# Tuning a minibinder against an ABM domain-containing protein

The target is an ABM domain-containing protein: MSAVVLPEPDADESGPYTHLGFAKAKPGHEEAVEELILGLVGPLRAESGCVEFHVHRDRADRSSFVIYEMFRSKAELEEHLGMQYVHDFRRDIQPHVEGPLRQQFLRMCSTHPAVGE

The starting minibinder is: MKKIPESTFELIAEYLKEELGEKKAEKILKKIKKYLEKGDNEKFLDTLFKYALKEGIKPGKLYEDISFIDYNLQDLAEELYKKYKDKYQ

Here is the predicted structure of the unmutated complex.
């Protein structure tokens, strides 16, 4: 069973559903963490619900990664989180990170240039 | 923080049964149900952590799995992970 409860959009909210993921690699595991996260790029961007997916390393702290994820809706993010490759990623990254990945869920206050066209 | 919804409680119940078996899970569920009804999210989750860790679920796994069930609980689950991680490694 997939994870199923995400922060609700506001009643007057429209547009894509955005979240940031934060990962902290163990010392010496930075490249392993990067490789695993980059492995999501192909399958995630192939999902019809994916609007944006970008992987970043902190410029000052090479062990810190910021993942920007945007889905067409909350429901499509829920569908994504239920996919097997996501569960595999969650399992495979655990030996390489300091603690679980942390998520921050965001309301987009601007319009997305590609979604309304 | 909004009151934990019944749907989240049902997912937590399924999780505990899968991890601990029905008998142990039902004992924990009985203890946390009253806090769900009161809307006391802190006591709900603290009690869940206390007894699930006592039954052998590791702190990092519990934090990750509870967060994945309902990301509205992530901040509180992180606090409880930090509270308990050194005791139950």
């Amino acid at each position: 069973m997939s994870a199923v409860v995400l922060p609700e959009p506001d009643a007057d909210e429209s547009g894509p559903y955005t979240h940031l993921g934060f990962a902290k690699a163990k010392p010496g595991h930075e490249e392993a963490v990067e490789e695993l996260i980059l492995g999501l790029v192909g399958p995630l961007r192939a999902e019809s619900g994916c609007v944006e997916f970008h992987v970043h390393r902190d410029r000052a702290d090479r062990s810190s990664f910021v993942i920007y994820e945007m889905f067409r809706s909350k429901a499509e993010l829920e569908e994504h989180l239920g996919m097997q490759y996501v569960h595999d990623f969650r399992r495979d990254i655990q030996p390489h990170v300091e603690g679980p990945l942390r998520q921050q869920f965001l309301r987009m206050c601007s319009t997305h240039p590609a979604v309304g066209e | 923080m909004k009151k934990i919804p019944e749907s989240t409680f049902e997912l937590i119940a399924e999780y505990l049964k899968e991890e601990l078996g029905e008998k142990k899970a039902e004992k924990i569920l009985k203890k946390i149900k009253k806090y769900l009804e009161k809307g006391d999210n802190e006591k709900f989750l603290d009690t869940l952590f206390k007894y699930a860790l006592k039954e052998g679920i590791k702190p990092g796994k519990l934090y990750e799995d509870i967060s994945f069930i309902d990301y509205n609980l992530q901040d509180l689950a992180e606090e409880l992970y930090k509270k308990y991680k050194d005791k139950y490694q």

Every structure and outcome here is a computer prediction, with nothing measured in a lab.

## 1. Phe68Met

Problem: Phe68, on binder helix 4, nestles against the target's Leu81, His87 and Arg90. Does Phe68Met make a better or a worse binder?

Solution: A worse one, by prediction, so the starting design remains the parent sequence. The candidate has no reliable placement on the target. Methionine is hydrophobic too, but its flexible chain may be a poor substitute for a broad, rigid ring.

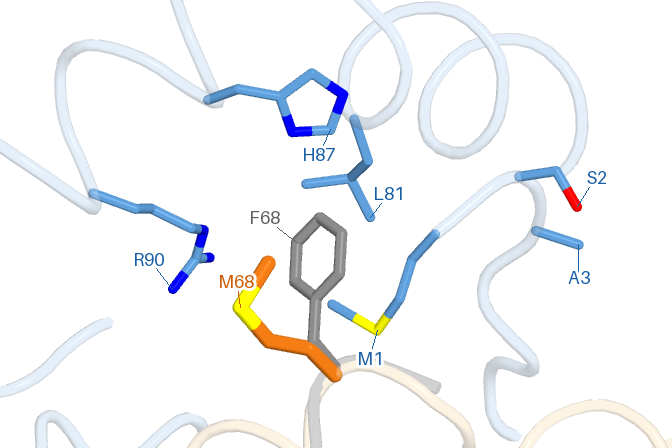
Phe68Met, with the old side chain in gray, the new one in orange, and target residues including Leu81, His87 and Arg90 in blue. Only one of the repeated predictions is pictured each time, with dashes for its possible hydrogen bonds; the text goes by what most predictions agree on, which may be fewer bonds.

## 2. Glu78Asp

Problem: Consider Glu78Asp, which shortens a side chain on binder helix 5 that forms a salt bridge with target Arg102. Does it raise, lower or preserve binding?

Solution: It preserves predicted binding, and the parent sequence stays. Asp78 only grazes Arg102. Elsewhere, binder Glu64 trades its salt bridge with target Arg90 for a hydrogen bond to the backbone of target Leu101, and binder Tyr81 meets target Pro100. Either these contacts compensate, or the lost bridges contribute little.

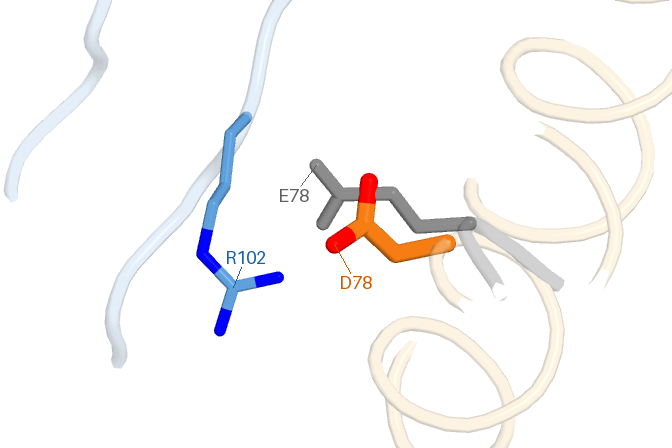
Glu78Asp beside target Arg102.

## 3. Ser7Lys

Problem: Ser7, on binder helix 1, makes no lasting contact with the target. Should Ser7Lys be considered a downgrade from the parent sequence?

Solution: No, it is a predicted upgrade, and it becomes the parent sequence. Lys7 lies against target Val5. Since valine is uncharged, the benefit probably comes from lysine's long hydrocarbon stem reaching a surface that serine cannot.

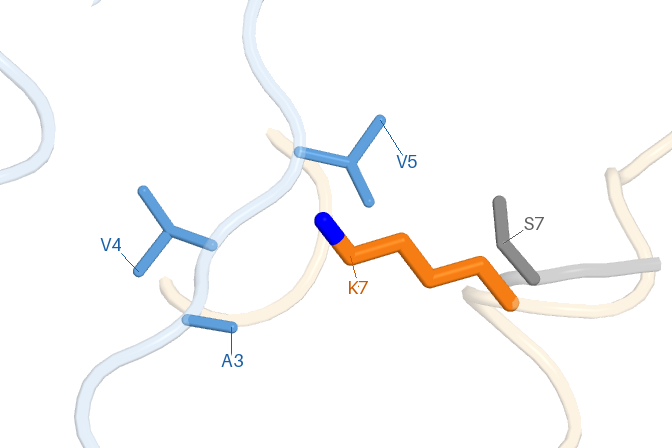
Ser7Lys with target Ala3, Val4 and Val5.

## 4. Glu78Asp alongside Lys7

Problem: With Lys7 in place, binder Glu78 both leans on target Arg102 and pairs with its charge. How does binding shift, if at all, with Glu78Asp?

Solution: Modelled binding holds about level, and the mutation is not kept. This time Asp78 retains the salt bridge, giving up only the packing. Binder Glu64 and Tyr81 again pick up target Leu101 and Pro100, respectively. The length of this acid seems to matter little.

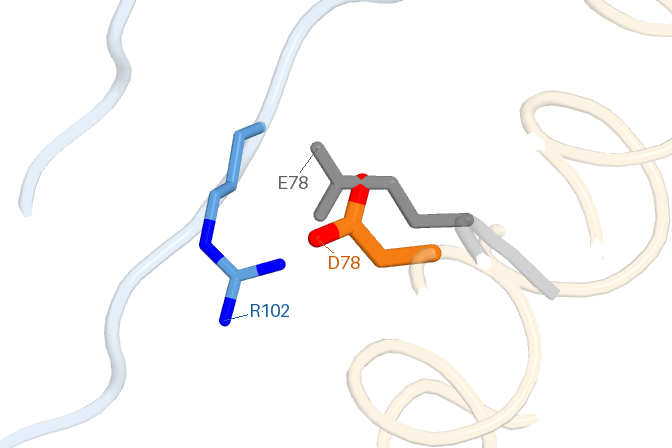
Glu78Asp in the Lys7 binder, with target Arg102.

## 5. Gln74Ser

Problem: Gln74, on binder helix 5, rests against target Arg102 and Gln103 and hydrogen-bonds to the latter's backbone. Does binding get worse or better with Gln74Ser?

Solution: Far worse, the prediction says, and Gln74 stays. No dependable bound arrangement emerges. Serine can form hydrogen bonds, but it is probably too short to reach the target strand or cover the same surface.

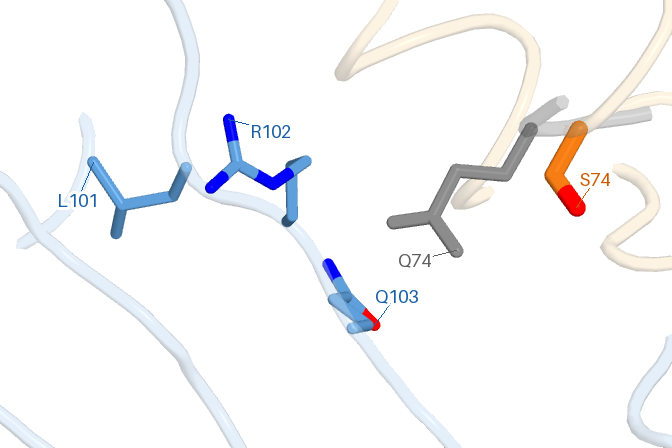
Gln74Ser with target Leu101, Arg102 and Gln103.

## 6. Glu64Leu

Problem: Glu64, on binder helix 4, forms a salt bridge with target Arg90 and touches target Pro100. Does Glu64Leu compromise recognition of the target?

Solution: Yes, predicted recognition suffers badly, and the candidate is dropped. Leu64 touches target Gln94 and Pro100, while binder Glu78 loses its packing against target Arg102. The missing salt bridge is an incomplete explanation, because candidate 2 loses it at no apparent cost. There, however, glutamate finds another polar partner, which leucine's side chain cannot do.

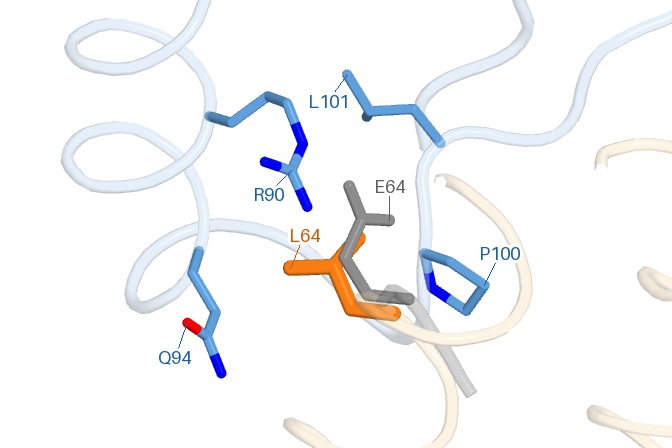
Glu64Leu among target Arg90, Gln94, Pro100 and Leu101.

## 7. Asp70Gln

Problem: Asp70 sits in the loop between binder helices 4 and 5, against target Val5. Does Asp70Gln turn this into a better or a worse binder?

Solution: A much worse binder is predicted, with no trustworthy docking, so Asp70 stays. A contact with valine hardly explains so large an effect. Aspartate often caps the start of a helix, and it may shape this turn in a way that the longer, neutral glutamine cannot.

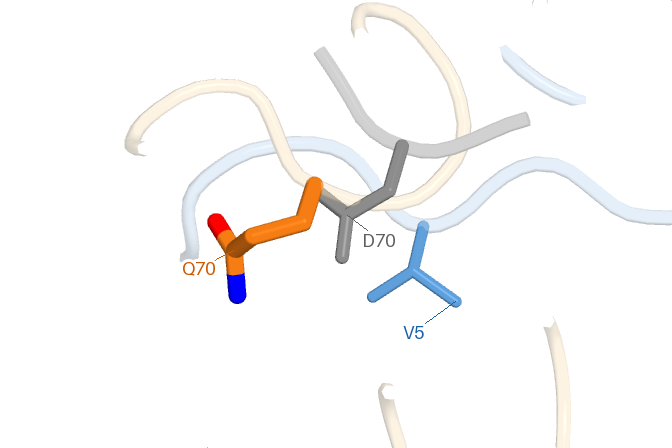
Asp70Gln next to target Val5.

## 8. Phe68Gln/Asp70Phe/Asn72Gln

Problem: In the parent sequence, Phe68 contacts target Val4, Leu81, His87 and Arg90. Binder Asp70 touches target Val5, and Asn72, on binder helix 5, meets target Pro7. Does Phe68Gln/Asp70Phe/Asn72Gln raise, lower or preserve binding?

Solution: It lowers computed binding sharply and is set aside. The complex is too uncertain to read contacts from, and no single mutation can be blamed. Positions 68 and 70 are reasonable suspects, since each is sensitive to a different substitution made alone.

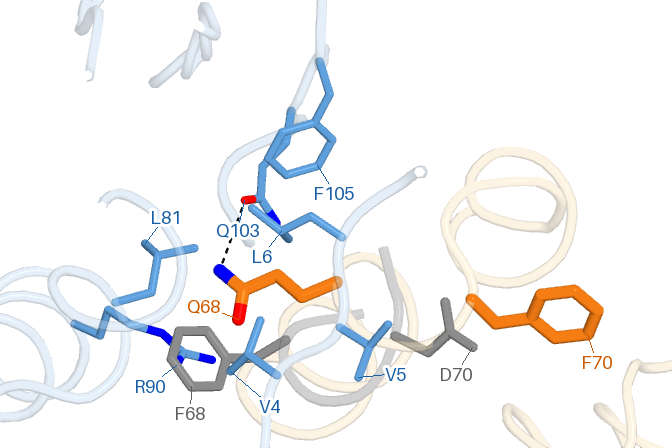
Phe68Gln/Asp70Phe with target residues including Val4, Val5, Leu81 and Arg90.

## 9. Leu11Met

Problem: Leu11, on binder helix 1, sits against target Ala3. Is Leu11Met a downgrade from the parent sequence?

Solution: No, it is essentially a lateral move in predicted binding, and Leu11 stays. Met11 keeps the Ala3 contact. Binder Tyr71 gains target Val4 and binder Tyr81 gains target Pro100, while binder Glu78 loses its packing with target Arg102. Either hydrophobic side chain appears able to cover a small alanine.

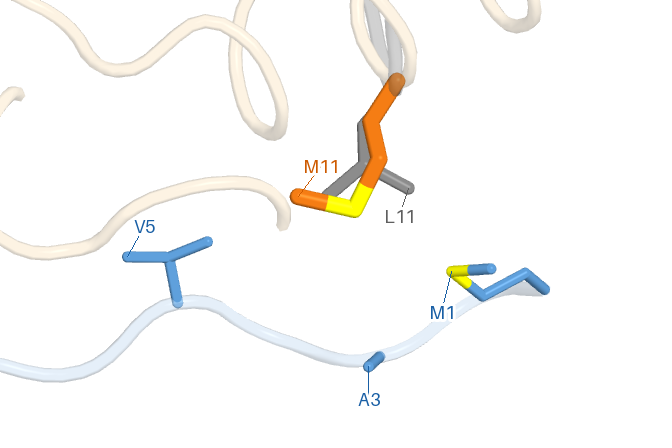
Leu11Met with target Met1, Ala3 and Val5.

## 10. Thr8Trp

Problem: Thr8, on binder helix 1, just brushes target Val5. Which way does binding shift, if at all, with Thr8Trp?

Solution: It shifts steeply downward in the prediction, so Thr8 remains. With no credible complex to inspect, the cause is uncertain. Tryptophan's large double ring may crowd the target's N-terminal segment or disturb the binder's own helices.

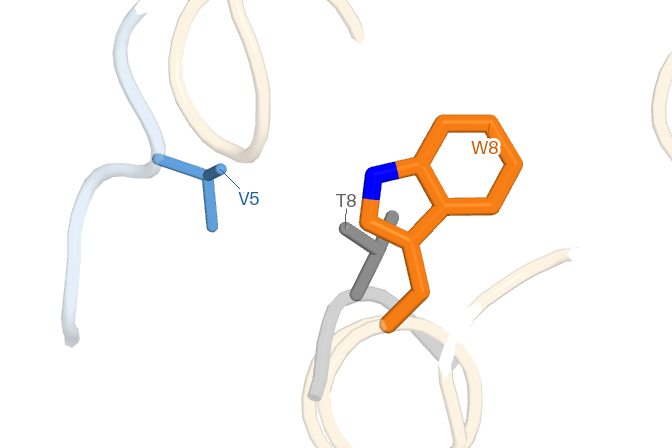
Thr8Trp beside target Val5.

## 11. Tyr63Phe/Phe68Gln/Asp70Phe

Problem: Tyr63, on binder helix 4, rests on target Pro100. Binder Phe68 meets target Val4, Leu81, His87 and Arg90, and binder Asp70 meets target Val5. Does binding get worse or better with Tyr63Phe/Phe68Gln/Asp70Phe?

Solution: It is expected to get far worse, and the parent sequence stands. The candidate finds no well-defined position on the target. It shares two mutations with candidate 8, which could account for the drop, so the cost of removing Tyr63's hydroxyl remains unknown.

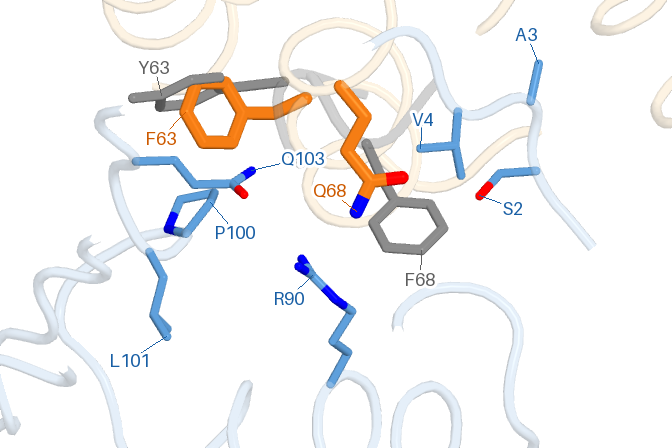
Tyr63Phe/Phe68Gln with target residues including Val4, Arg90, Pro100 and Leu101.

## 12. Glu78Leu

Problem: Binder Glu78 lies along target Arg102 and forms a salt bridge with it. Does Glu78Leu, which removes the charge, compromise recognition?

Solution: No, predicted recognition improves, and this becomes the parent sequence. Leu78 settles against target Pro100. Binder Tyr63 and Glu64 both gain hydrogen bonds to the backbone of target Leu101. Glu64 also leaves Pro100 and swaps its salt bridge with target Arg90 for a hydrogen bond from its own backbone.

Proline's nonpolar ring is a natural partner for leucine, which likely explains the gain. The charge at 78 may be dispensable because binder Asp75 also pairs with Arg102, an idea that fits both neutral Glu78Asp results.

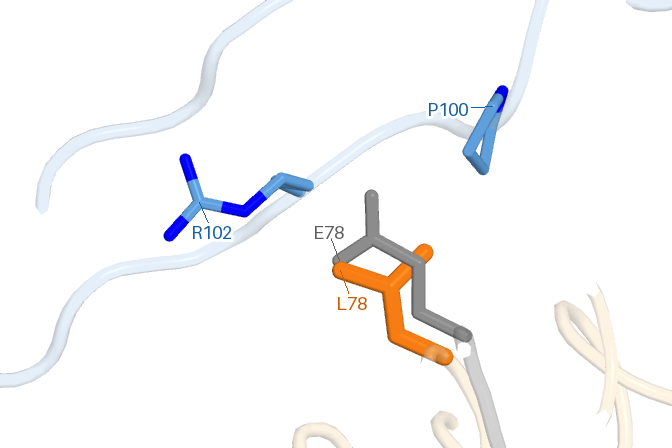
Glu78Leu with target Pro100 and Arg102.

## 13. Lys7His/Asp70Ile/Tyr81Gln

Problem: Binder Lys7 and Asp70 both touch target Val5, and Tyr81, on binder helix 5, now rests on target Pro100. Does Lys7His/Asp70Ile/Tyr81Gln give a better or a worse binder?

Solution: A far worse one, as computed, and it is not carried forward. No convincing binding mode appears. Losing Asp70 may be enough, given candidate 7, but the three effects cannot be separated.

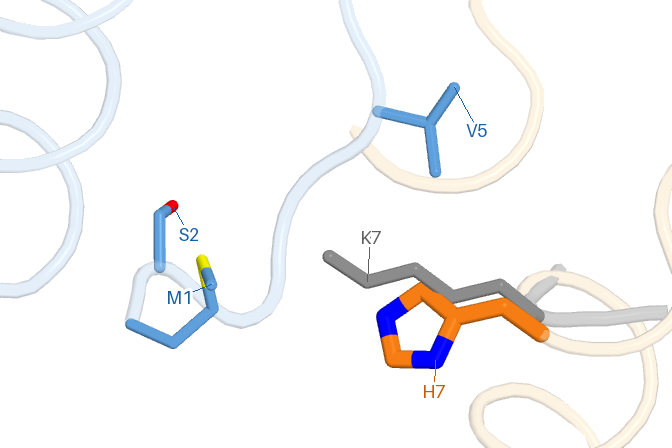
Lys7His with target Met1, Ser2 and Val5, with the candidate overlaid on the parent's pose.

## 14. Gly60Leu/Ser67Val/Tyr71Pro

Problem: Gly60 and Ser67, on binder helix 4, have no consistent target contacts. Tyr71, which opens helix 5, touches target Leu6, Gln103 and Phe105 and shares a backbone hydrogen bond with target Val5. Does Gly60Leu/Ser67Val/Tyr71Pro raise, lower or preserve binding?

Solution: It raises predicted binding, and all three mutations enter the parent sequence. Leu60 covers target Gln94, Gly99 and Pro100, while Val67 only skims target Gln103. Pro71 keeps Leu6 and Phe105 but loses Gln103 and the backbone bond. Elsewhere, binder Leu11 gains target Val4, binder Tyr63 and Gln74 hydrogen-bond to target Arg102, and binder Asn72 leaves target Pro7.

Leucine plausibly buries surface that glycine leaves open, and proline, which suits the first turn of a helix, may stiffen the junction. Neither is tested alone, so the credit belongs to the set.

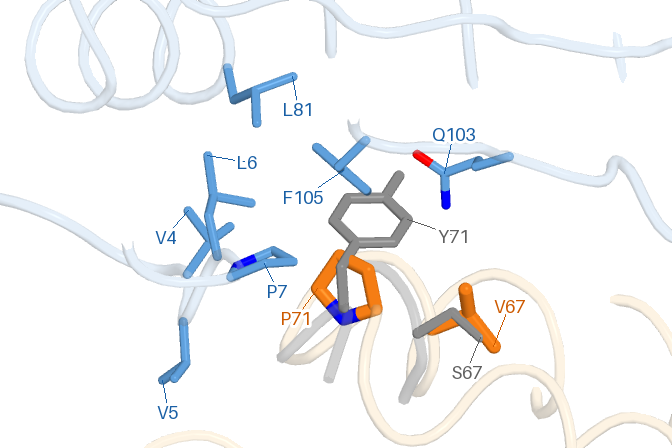
Ser67Val/Tyr71Pro with target residues including Val5, Leu6, Gln103 and Phe105.

## 15. Leu60Trp

Problem: Binder Leu60 fits against target Gln94, Gly99 and Pro100. Should the bulkier Leu60Trp count as a downgrade?

Solution: Yes, a large predicted downgrade, so Leu60 stays. Trp60 keeps those partners and adds target Val97, but the binder shifts. Its Glu64 regains the salt bridge with target Arg90, its Lys7 loses target Val5, and its Leu11 moves from target Ala3 and Val4 to Val5. The large ring seems to gain local contact at the expense of the overall fit.

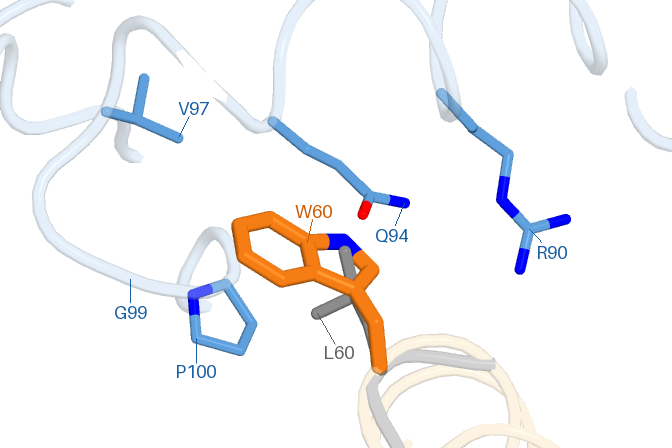
Leu60Trp with target Arg90, Gln94, Val97, Gly99 and Pro100, with the parent binder overlaid on the new pose.

## 16. Leu11Asn/Lys61Val/Asp70Gln

Problem: Binder Leu11 covers target Ala3 and Val4, Lys61 on binder helix 4 grazes target Gln94, and binder Asp70 touches target Val5. Does Leu11Asn/Lys61Val/Asp70Gln compromise recognition?

Solution: Yes, severely in the prediction, and the parent sequence is retained. The binder moves, leaving Asn11 on target Val5, Val61 just reaching target Arg90, and Gln70 without a stable partner. Binder Lys7 loses Val5, and binder Tyr63 loses its hydrogen bonds to target Leu101 and Arg102. New contacts from binder Glu18 to target Ala3 and binder Glu64 to Arg90 apparently fail to compensate. Asp70Gln is damaging alone and probably contributes, while the effects of the other two mutations are unresolved.

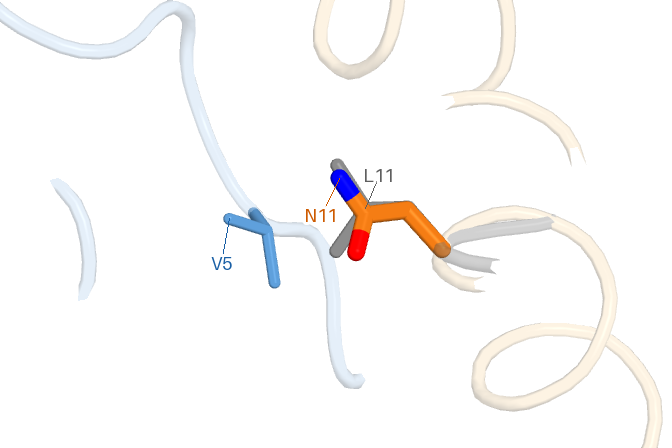
Leu11Asn beside target Val5, with the parent binder overlaid on the new pose.

## What this target wants

The best design is candidate 14, which carries Ser7Lys/Gly60Leu/Ser67Val/Tyr71Pro/Glu78Leu. It ranks far above the start, with a confidently predicted interface.

Its sequence is: MKKIPEKTFELIAEYLKEELGEKKAEKILKKIKKYLEKGDNEKFLDTLFKYALKEGIKPLKLYEDIVFIDPNLQDLALELYKKYKDKYQ

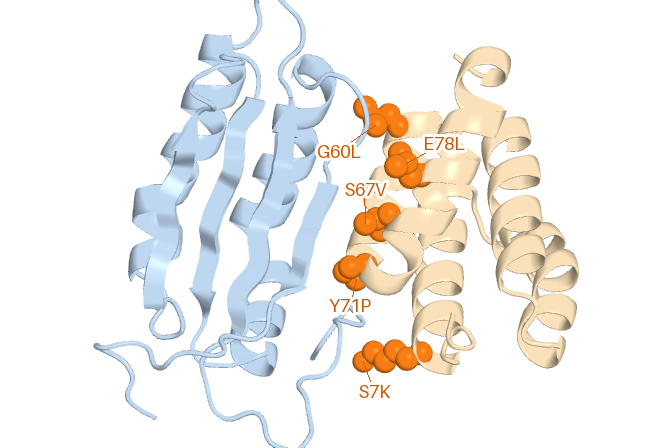
The final complex, with the target in pale blue, the binder in pale orange, and side chains that differ from the start as orange spheres.

The predictions favor an interface built on binder helices 4 and 5. At its center, they prefer aromatic Phe68 against target Val4, Leu81, His87 and Arg90, and Gln74 reaching the backbone of target Gln103. They also prefer a short aspartate at loop position 70, next to the backbone bond between binder Ile69 and target Val5.

Around that center, they favor nonpolar contact of moderate size. Binder Leu60 and Leu78 join Tyr63 and Tyr81 around target Pro100, and binder Pro71 meets target Leu6 and Phe105, though Leu60 and Pro71 improve on the starting residues only as part of a set. On helix 1, a long lysine at 7 and leucine or methionine at 11 suit the target's N-terminal segment. Binder position 64 appears to need a hydrogen-bonding side chain such as glutamate, while Asp75 supplies the salt bridge to target Arg102.

The predictions argue against replacing the binder's Phe68 or Asp70, shortening Gln74, putting leucine at 64, or placing tryptophan at 8 or 60. An added contact or salt bridge seems worthwhile only if the rest of the binder stays seated.